# Fitting a Nanobody to the Sporulation Protein YqfC

The target is the sporulation protein YqfC from an unclassified Candidatus Epulonipiscium, and the binder is a nanobody.

Target sequence: MNGVFDQMPVITILGNETLTIENFLNIIEYNDETIRLKLKIGIVAITGRQLEAKNMTQDQITIKGYIEGINFIKLGG

Starting binder sequence: QVQLVESGGGLVQPGGSLRLSCAASGFTSSSNFMGWFRQDPGKEREFVAALFSSAGLTAYADSVKGRFTISRDNAKNTLYLQMNNPKPEDTAVYYCARGSKKRFNQNDEYYDYWGQGTQVTVSS

Structure prediction before any mutation:
Amino acid sequence: MNGVFDQMPVITILGNETLTIENFLNIIEYNDETIRLKLKIGIVAITGRQLEAKNMTQDQITIKGYIEGINFIKLGG
Amino acid sequence: QVQLVESGGGLVQPGGSLRLSCAASGFTSSSNFMGWFRQDPGKEREFVAALFSSAGLTAYADSVKGRFTISRDNAKNTLYLQMNNPKPEDTAVYYCARGSKKRFNQNDEYYDYWGQGTQVTVSS
Repeated sequence: MNGVFDQMPVITILGNETLTIENFLNIIEYNDETIRLKLKIGIVAITGRQLEAKNMTQDQITIKGYIEGINFIKLGG
Repeated sequence: QVQLVESGGGLVQPGGSLRLSCAASGFTSSSNFMGWFRQDPGKEREFVAALFSSAGLTAYADSVKGRFTISRDNAKNTLYLQMNNPKPEDTAVYYCARGSKKRFNQNDEYYDYWGQGTQVTVSS
């Protein structure tokens, strides 16, 4: 689906307790310690404690909790 | 006893539509996620879609995003998969699955309960 996924992901972090991702593509894993999201550029893994999605639209998600790590993982070949 | 029973499978033309249902019964605790998987004979089970009722979140495999829609009727304890614009590649046995913990993942090892499956055949 070109067109719909043209925009690059935008990650906004407020302190270490709130993270918003715009233009995400999919949710791969979700629990209170790890949230993995598929992006145009690969997978981002957000790690921490008491993680929770507080708001979600088709392509925007806001995560709150104690964020301890943000790791970008390329989809391998 | 815990049961997941799929229905609504059958033959569908490319570009048509089909709606699968999964009736859940016997569960004593709430689960945060249920989903659909599919499998051709001799192949590994493939994730199709999942729904997280507590946060209203959904996830879709790339191959079905924009064509399939997952939904749930809590009063009937029933999960649905609306299959729009099906393609021959969507031909498979479709399984309803439910996780017993609050740790969603697209990998099928995170699902503890499975239905017996319903066949969907998309004619060419």

Every structure here is computed, and every effect on binding comes from a structure prediction model's scoring of the interface, not from a laboratory measurement.

## CDR2 and CDR3 at the I27–Y30 strand

The first mutant combines S54→N and L57→M in CDR2 with F104→Y in CDR3. Predicted binding is improved, so all three mutations enter the running best. In the starting binder, F104 packs against target residues I27, I28, E29 and Y30, and its backbone pairs with that of Y30. Y104 keeps all of this, and its side chain adds a hydrogen bond to the backbone of I27. M57 still packs on target Y30, A53 and M56 but gives up I27, while residue 54 has no steady contact before or after. A likely contribution is the tyrosine hydroxyl, which adds a polar group without sacrificing the aromatic ring, though the three mutations are not separated.

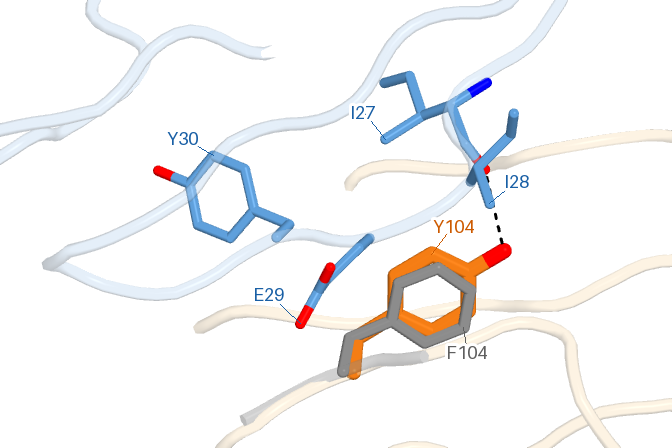
Close-up of F104→Y, with the old side chain in gray, the new one in orange and target residues I27, I28, E29 and Y30 in blue. The close-ups each come from a single predicted structure, whose polar contacts are dashed; a bond that most other predictions lack is treated as absent in the text.

The next mutant makes two similar changes, N54→D in CDR2 and N107→D in CDR3. It ranks better than the running best and replaces it. Both mutations exchange a neutral amide for a negatively charged carboxylate of similar size. Neither position touches the target steadily, as asparagine or as aspartate, so the contacts do not explain the gain.

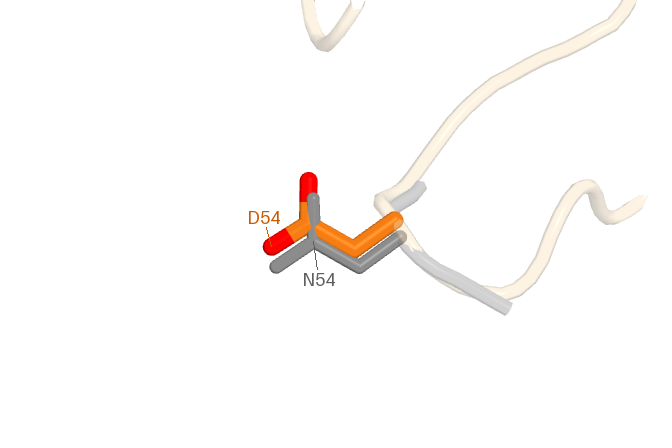
Close-up of N54→D, with no target residue close enough to be drawn.

## F52 and the CDR3 loop

Now four mutations arrive together: F52→L and S53→T in CDR2, R103→W and N105→R in CDR3. The calculation strongly disfavors the mutant, and the running best stays. Before the change, F52 packs on target I27 and Y30, while R103 packs on and hydrogen-bonds to N31 and forms salt bridges with D32 and E33. S53 and N105 make only marginal contacts. With all four replaced, the model finds no reliable placement for the binder. One possible factor is that leucine lacks the aromatic ring F52 offers to the target, but any of the four could matter.

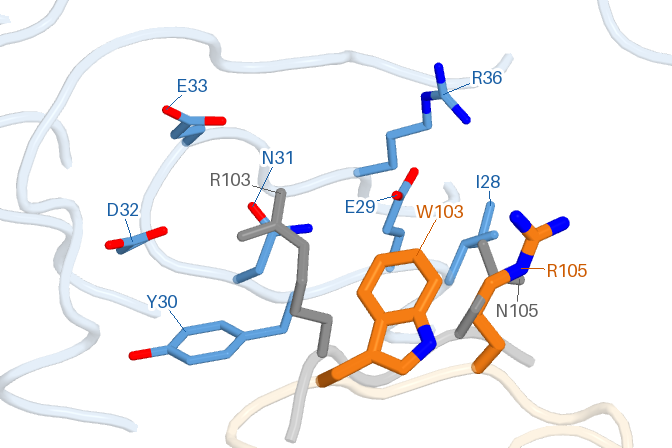
Close-up of R103→W and N105→R, with target residues I28, E29, Y30, N31, D32, E33 and R36.

Another four-part mutant takes F52→N and T58→S in CDR2, plus Y104→M and N105→D in CDR3. It ranks far worse, and nothing is carried forward. F52 and Y104 are the binder's two aromatic contacts with target I27 and Y30, and both are lost at once. T58 and N105 lie at the edge, grazing the target. The predicted interface no longer holds together. Asparagine is polar and probably a poor substitute for phenylalanine beside an isoleucine, although the combination hides how much each mutation costs.

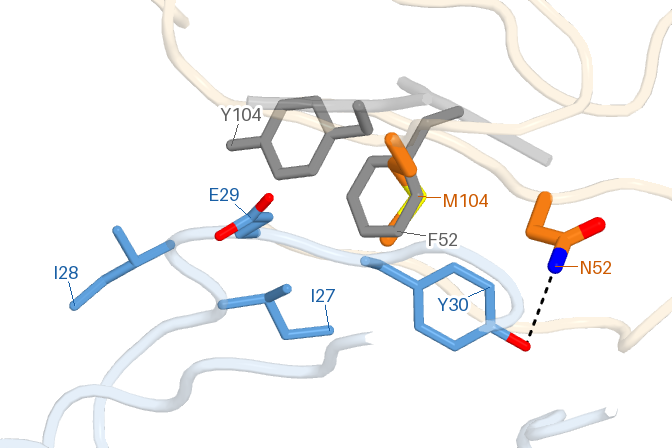
Close-up of Y104→M and F52→N, with target residues I27, I28, E29 and Y30.

A smaller mutant pairs S53→E in CDR2 with Y104→T in CDR3. Predicted binding is again much reduced, and the running best is kept. S53 only skims target Y30, whereas Y104 covers I27 through Y30 and hydrogen-bonds to the backbone of I27. The model loses confidence in how the mutant docks. Threonine keeps a hydroxyl but is much smaller and has no ring, so it probably cannot cover the same surface. The new charge at position 53 may also contribute.

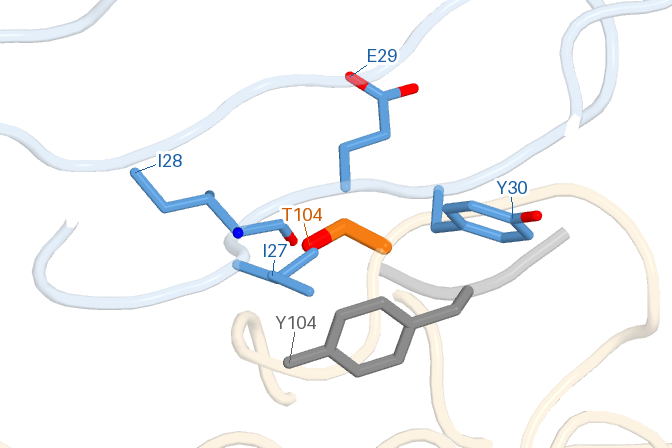
Close-up of Y104→T, laid onto the earlier design's pose, with target residues I27, I28, E29 and Y30.

Four CDR3 mutations come next: Y104→F, N105→S, Q106→R and D108→P. The mutant falls far below the running best and is dropped. Q106 hydrogen-bonds to target N26, packs on I28 and pairs with it backbone to backbone; D108 has no steady contact. The mutant has no dependable pose. Returning to F104 is unlikely to be the whole story, since the starting binder has a modelled interface with phenylalanine there. Arginine at 106 brings extra bulk and a positive charge, which may suit that spot poorly, but the four effects remain tangled.

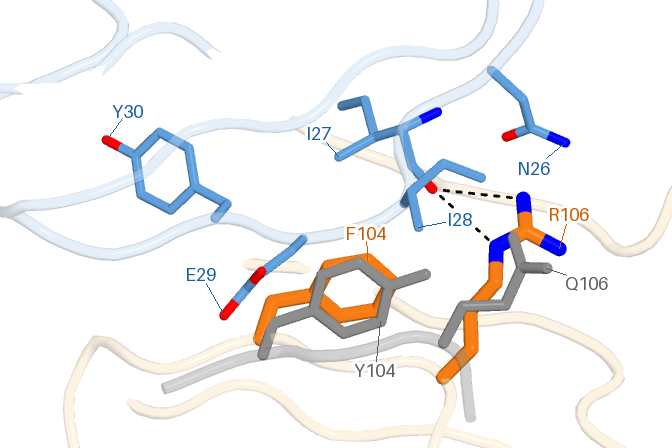
Close-up of Y104→F and Q106→R, with target residues N26, I27, I28, E29 and Y30.

## Residue 57 and its CDR3 partners

This mutant has S53→G and M57→F in CDR2 and N105→S in CDR3. The calculation disfavors it heavily, leaving the running best in place. M57 packs on target Y30, A53 and M56, while the serine and asparagine being replaced make only light contact. Afterward, no binding arrangement is predicted with confidence. Phenylalanine is bulkier and more rigid than methionine, so it may not fit the same space, but this is a guess while three mutations change together.

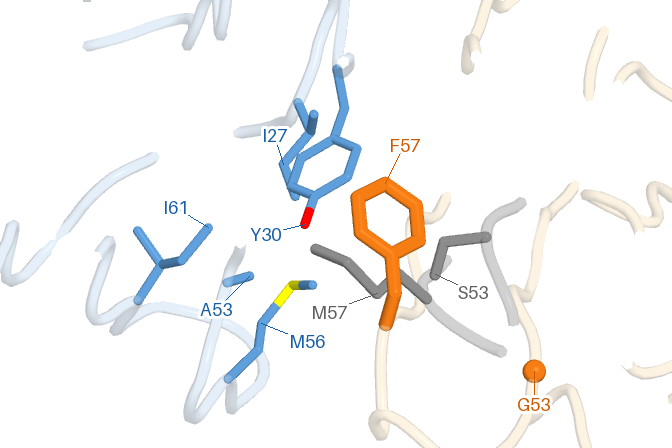
Close-up of M57→F and S53→G, with target residues I27, Y30, A53, M56 and I61.

Next come M57→V in CDR2 and Y104→W and D107→N in CDR3. Predicted binding drops sharply, and the running best does not move. Two packing residues change here: M57, against target Y30, A53 and M56, and Y104, against I27 through Y30. D107 touches nothing steadily, and asparagine was already there in an earlier running best. The model cannot settle the mutant on the target. Tryptophan keeps an aromatic character but is larger than tyrosine and lacks its hydroxyl, which may disturb a close fit.

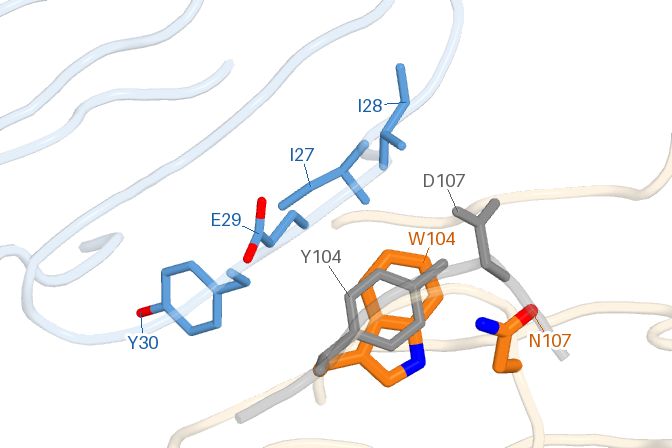
Close-up of Y104→W and D107→N, with target residues I27, I28, E29 and Y30.

The following mutant carries F52→L and T58→P in CDR2 and Q106→M in CDR3. It ranks far worse than the running best, which stays as it was. F52 packs on target I27 and Y30, T58 brushes I27 and M56, and Q106 contacts N26 and I28. None of these contacts survives in a trustworthy pose. Proline restricts the backbone, so T58→P might reshape CDR2, but the other two mutations alter direct contacts and could be just as costly.

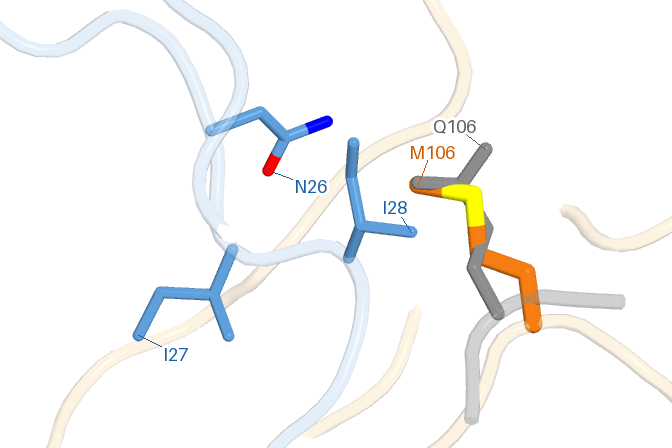
Close-up of Q106→M, with target residues N26, I27 and I28.

M57→V in CDR2 now joins R103→S and Y104→L in CDR3. The result is a large predicted loss, and the mutant is set aside. Each mutation shortens or simplifies a contacting side chain: M57 at target Y30, A53 and M56; R103 at N31, D32 and E33; Y104 along I27 to Y30. The interface can no longer be modelled with confidence. Leucine is greasy enough to sit near isoleucine, but it has neither the ring nor the hydroxyl of tyrosine, a plausible part of the loss.

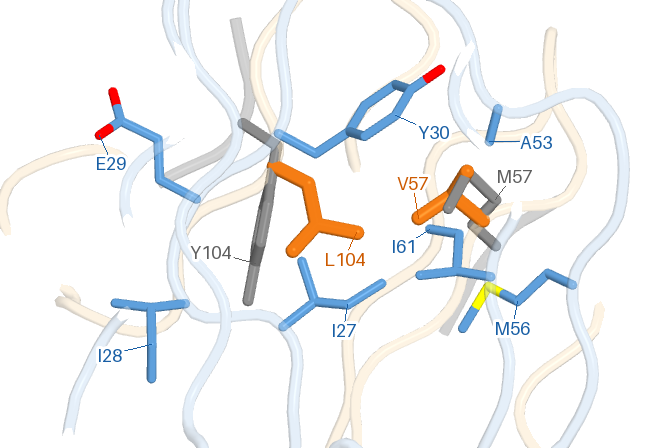
Close-up of Y104→L and M57→V, with target residues I27, I28, E29, Y30, A53, M56 and I61.

## Polarity and bulk across CDR2 and CDR3

Here F52→Y and T58→V in CDR2 are combined with Y104→R in CDR3. The mutant ranks far below the running best, so none of its mutations is kept. F52→Y is a mild change that adds a hydroxyl to a ring packed on target I27 and Y30, and T58 is only a glancing contact. Y104→R is more drastic, replacing an aromatic side chain with a charged one. The predicted complex loses its definition. A positive charge is probably unwelcome beside I27 and I28, although the gentler mutations are not cleared of blame.

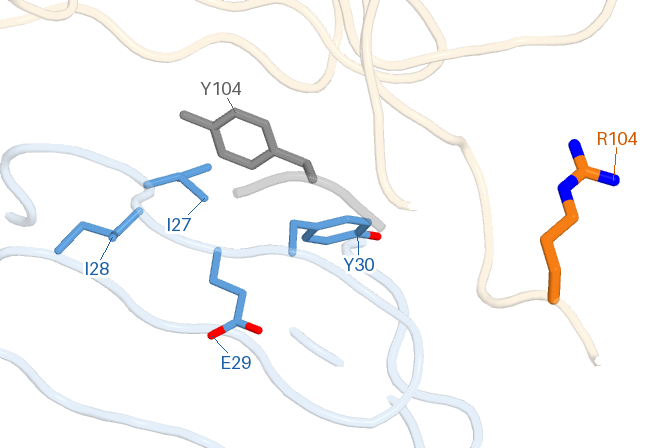
Close-up of Y104→R, laid onto the earlier design's pose, with target residues I27, I28, E29 and Y30.

With Y104 left alone, the next mutant changes S53→F and T58→Q in CDR2 and R103→I in CDR3. Predicted binding is still much reduced, and the running best stands. R103 reaches target N31, D32 and E33 through polar and charged contacts, while S53 and T58 touch only lightly. No firm pose emerges. Isoleucine can neither hydrogen-bond through its side chain nor carry a charge, so it likely suits this polar corner badly. The much larger phenylalanine at 53 may matter too.

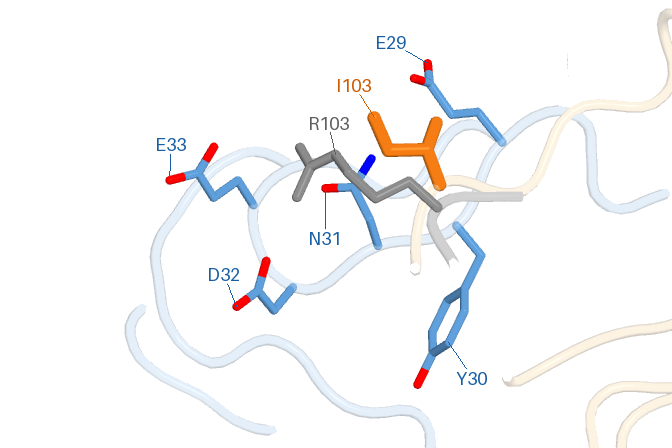
Close-up of R103→I, with target residues E29, Y30, N31, D32 and E33.

## CDR1, CDR2 and the N31 corner

The next mutant spans two loops, with F33→Y in CDR1 and G99→S, R103→H and N105→S in CDR3. It ranks far better and becomes the new running best, carrying all four mutations. H103 gives up the salt bridges with target D32 and E33, but packs on and hydrogen-bonds to both E29 and N31. Elsewhere, F52 now also reaches M56, M57 trades Y30 for N55, and D62 gains a hydrogen bond to N26 as Q106 loses its own. Y33 only grazes Y30, S105 touches as lightly as N105 did, and S99 has no steady contact. Histidine's polar ring, able both to pack and to hydrogen-bond, plausibly helps, but no mutant isolates it.

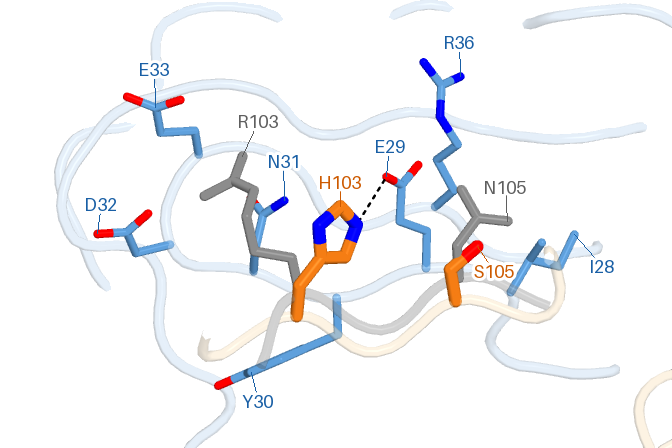
Close-up of R103→H and N105→S, with target residues I28, E29, Y30, N31, D32, E33 and R36.

From this new base, S29→L in CDR1 is joined by S53→G and A55→N in CDR2. The mutant ranks worse, though not drastically so, and is not adopted. S53 packs on target Y30 in the running best, and G53 does not. N55 gains a faint contact with Y30, L29 touches nothing steadily, and the contacts from F52 to M56 and from M57 to N55 disappear. Glycine has no side chain to offer Y30, which may account for some of the decline.

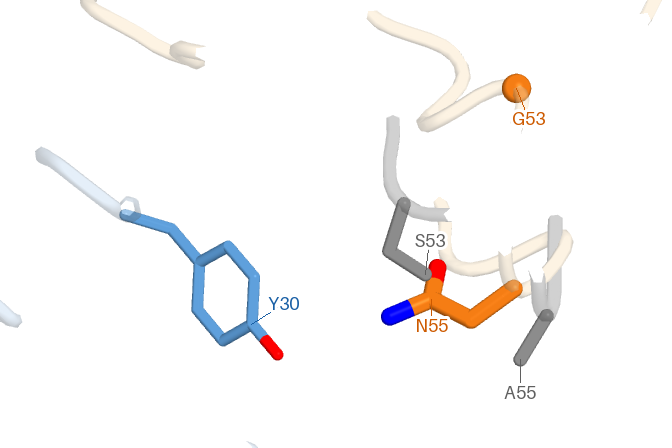
Close-up of S53→G and A55→N, with the old binder laid onto the new pose and target residue Y30.

Four mutations follow: F52→M, S53→G and M57→Q in CDR2, with Y104→S in CDR3. Predicted binding is far weaker, and the running best remains. This time many contacts survive. M52 still packs on target I27 and Y30, and Q57 packs on A53 and M56 while its side chain hydrogen-bonds to the backbone of A53. S104, however, keeps only the backbone pairing with Y30. Serine is too small to replace tyrosine's packing, probably a substantial part of the loss, and the gains elsewhere do not make up for it.

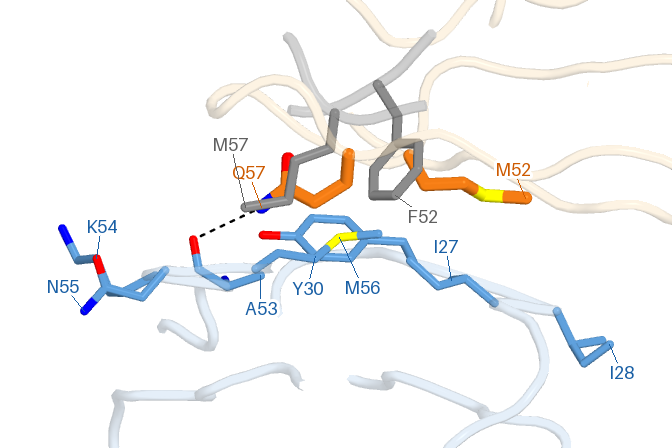
Close-up of M57→Q and F52→M, with target residues I27, I28, Y30, A53, K54, N55 and M56.

## H103, Y104 and Y110

Three CDR3 mutations are tried together: H103→Q, Y104→D and Y110→H. The calculation strongly disfavors the mutant, and the running best is unchanged. H103 contacts target E29 and N31, Y104 spans I27 to Y30, and Y110 lightly touches E29. The mutant yields no convincing complex. Aspartate brings a negative charge to a surface that includes E29 and two isoleucines, an unfavorable match on simple chemical grounds, though Q103 and H110 change the same neighborhood.

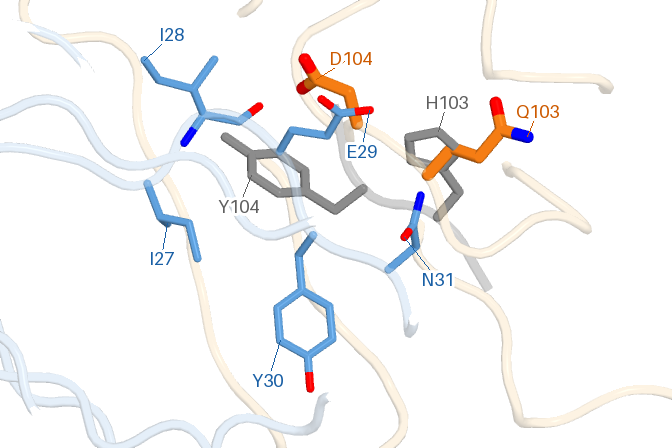
Close-up of Y104→D and H103→Q, laid onto the earlier design's pose, with target residues I27, I28, E29, Y30 and N31.

Y104→D appears again, now with F52→L and S53→K in CDR2 and Y110→T in CDR3. This mutant also ranks far worse and is discarded. It keeps H103 but loses the ring of F52, which packs on target I27, Y30 and M56, along with the ring of Y104. Once more, the model has no stable answer for where the binder sits. The same mismatch between a charged aspartate and this surface may be at work, but K53 and the other mutations prevent a firm assignment.

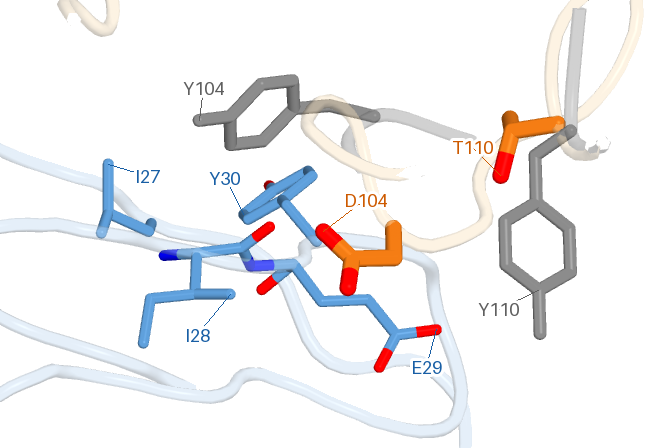
Close-up of Y104→D and Y110→T, laid onto the earlier design's pose, with target residues I27, I28, E29 and Y30.

## The final complex

The overall best is the mutant that introduced Y33, S99, H103 and S105, built on the earlier D54, M57, Y104 and D107. It ranks far better than the starting binder, and its predicted interface is confident.

Final binder sequence: QVQLVESGGGLVQPGGSLRLSCAASGFTSSSNYMGWFRQDPGKEREFVAALFSDAGMTAYADSVKGRFTISRDNAKNTLYLQMNNPKPEDTAVYYCARSSKKHYSQDDEYYDYWGQGTQVTVSS

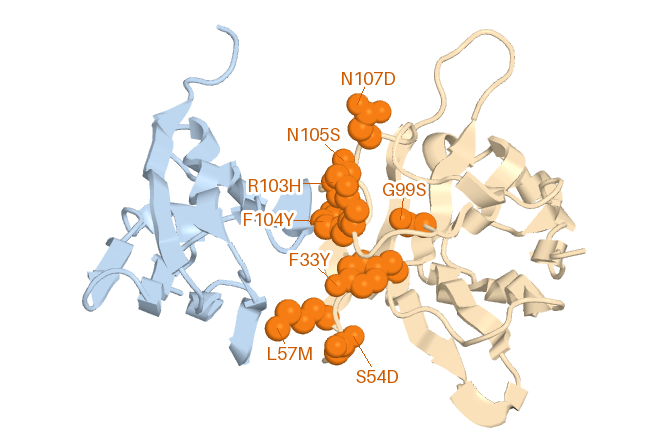
The whole final complex, with the target in pale blue, the binder in pale orange and the side chains that differ from the start as orange spheres.

## What this target wants from a binder

The predictions favor a binder that lies along target residues N26 to N31 and also reaches A53 to M56. At binder position 104, they favor tyrosine: an aromatic ring for I27 to Y30 and a hydroxyl-bearing side chain that bonds to the I27 backbone. Every replacement of Y104 sits in a much worse mutant, whether small, greasy, charged or larger, but always alongside other mutations.

Position 52 favors phenylalanine, and position 57 a flexible, greasy side chain such as methionine. Leucine at 57 also supports the starting interface, while valine, phenylalanine and glutamine appear only in losing combinations. Position 103 favors a side chain that can make polar contacts with E29 and N31. Histidine is in the best design and arginine in earlier ones, but glutamine's poor showing suggests that polarity alone may not be enough.

Q106 contributes backbone pairing and packing at I28, and its two tested replacements both fall in losing mutants. S53 is best left small but not absent, since even glycine accompanies losses. Y60, D62 and K65, never mutated here, hold the edge at N26, K38 and L25 and are sensible to preserve.

What to avoid, then, is charge at 104, loss of the ring at 52, and several simultaneous changes to the central contacts. D54 and D107 came with a gain that the contacts leave unexplained, so they are worth keeping but not worth turning into a rule.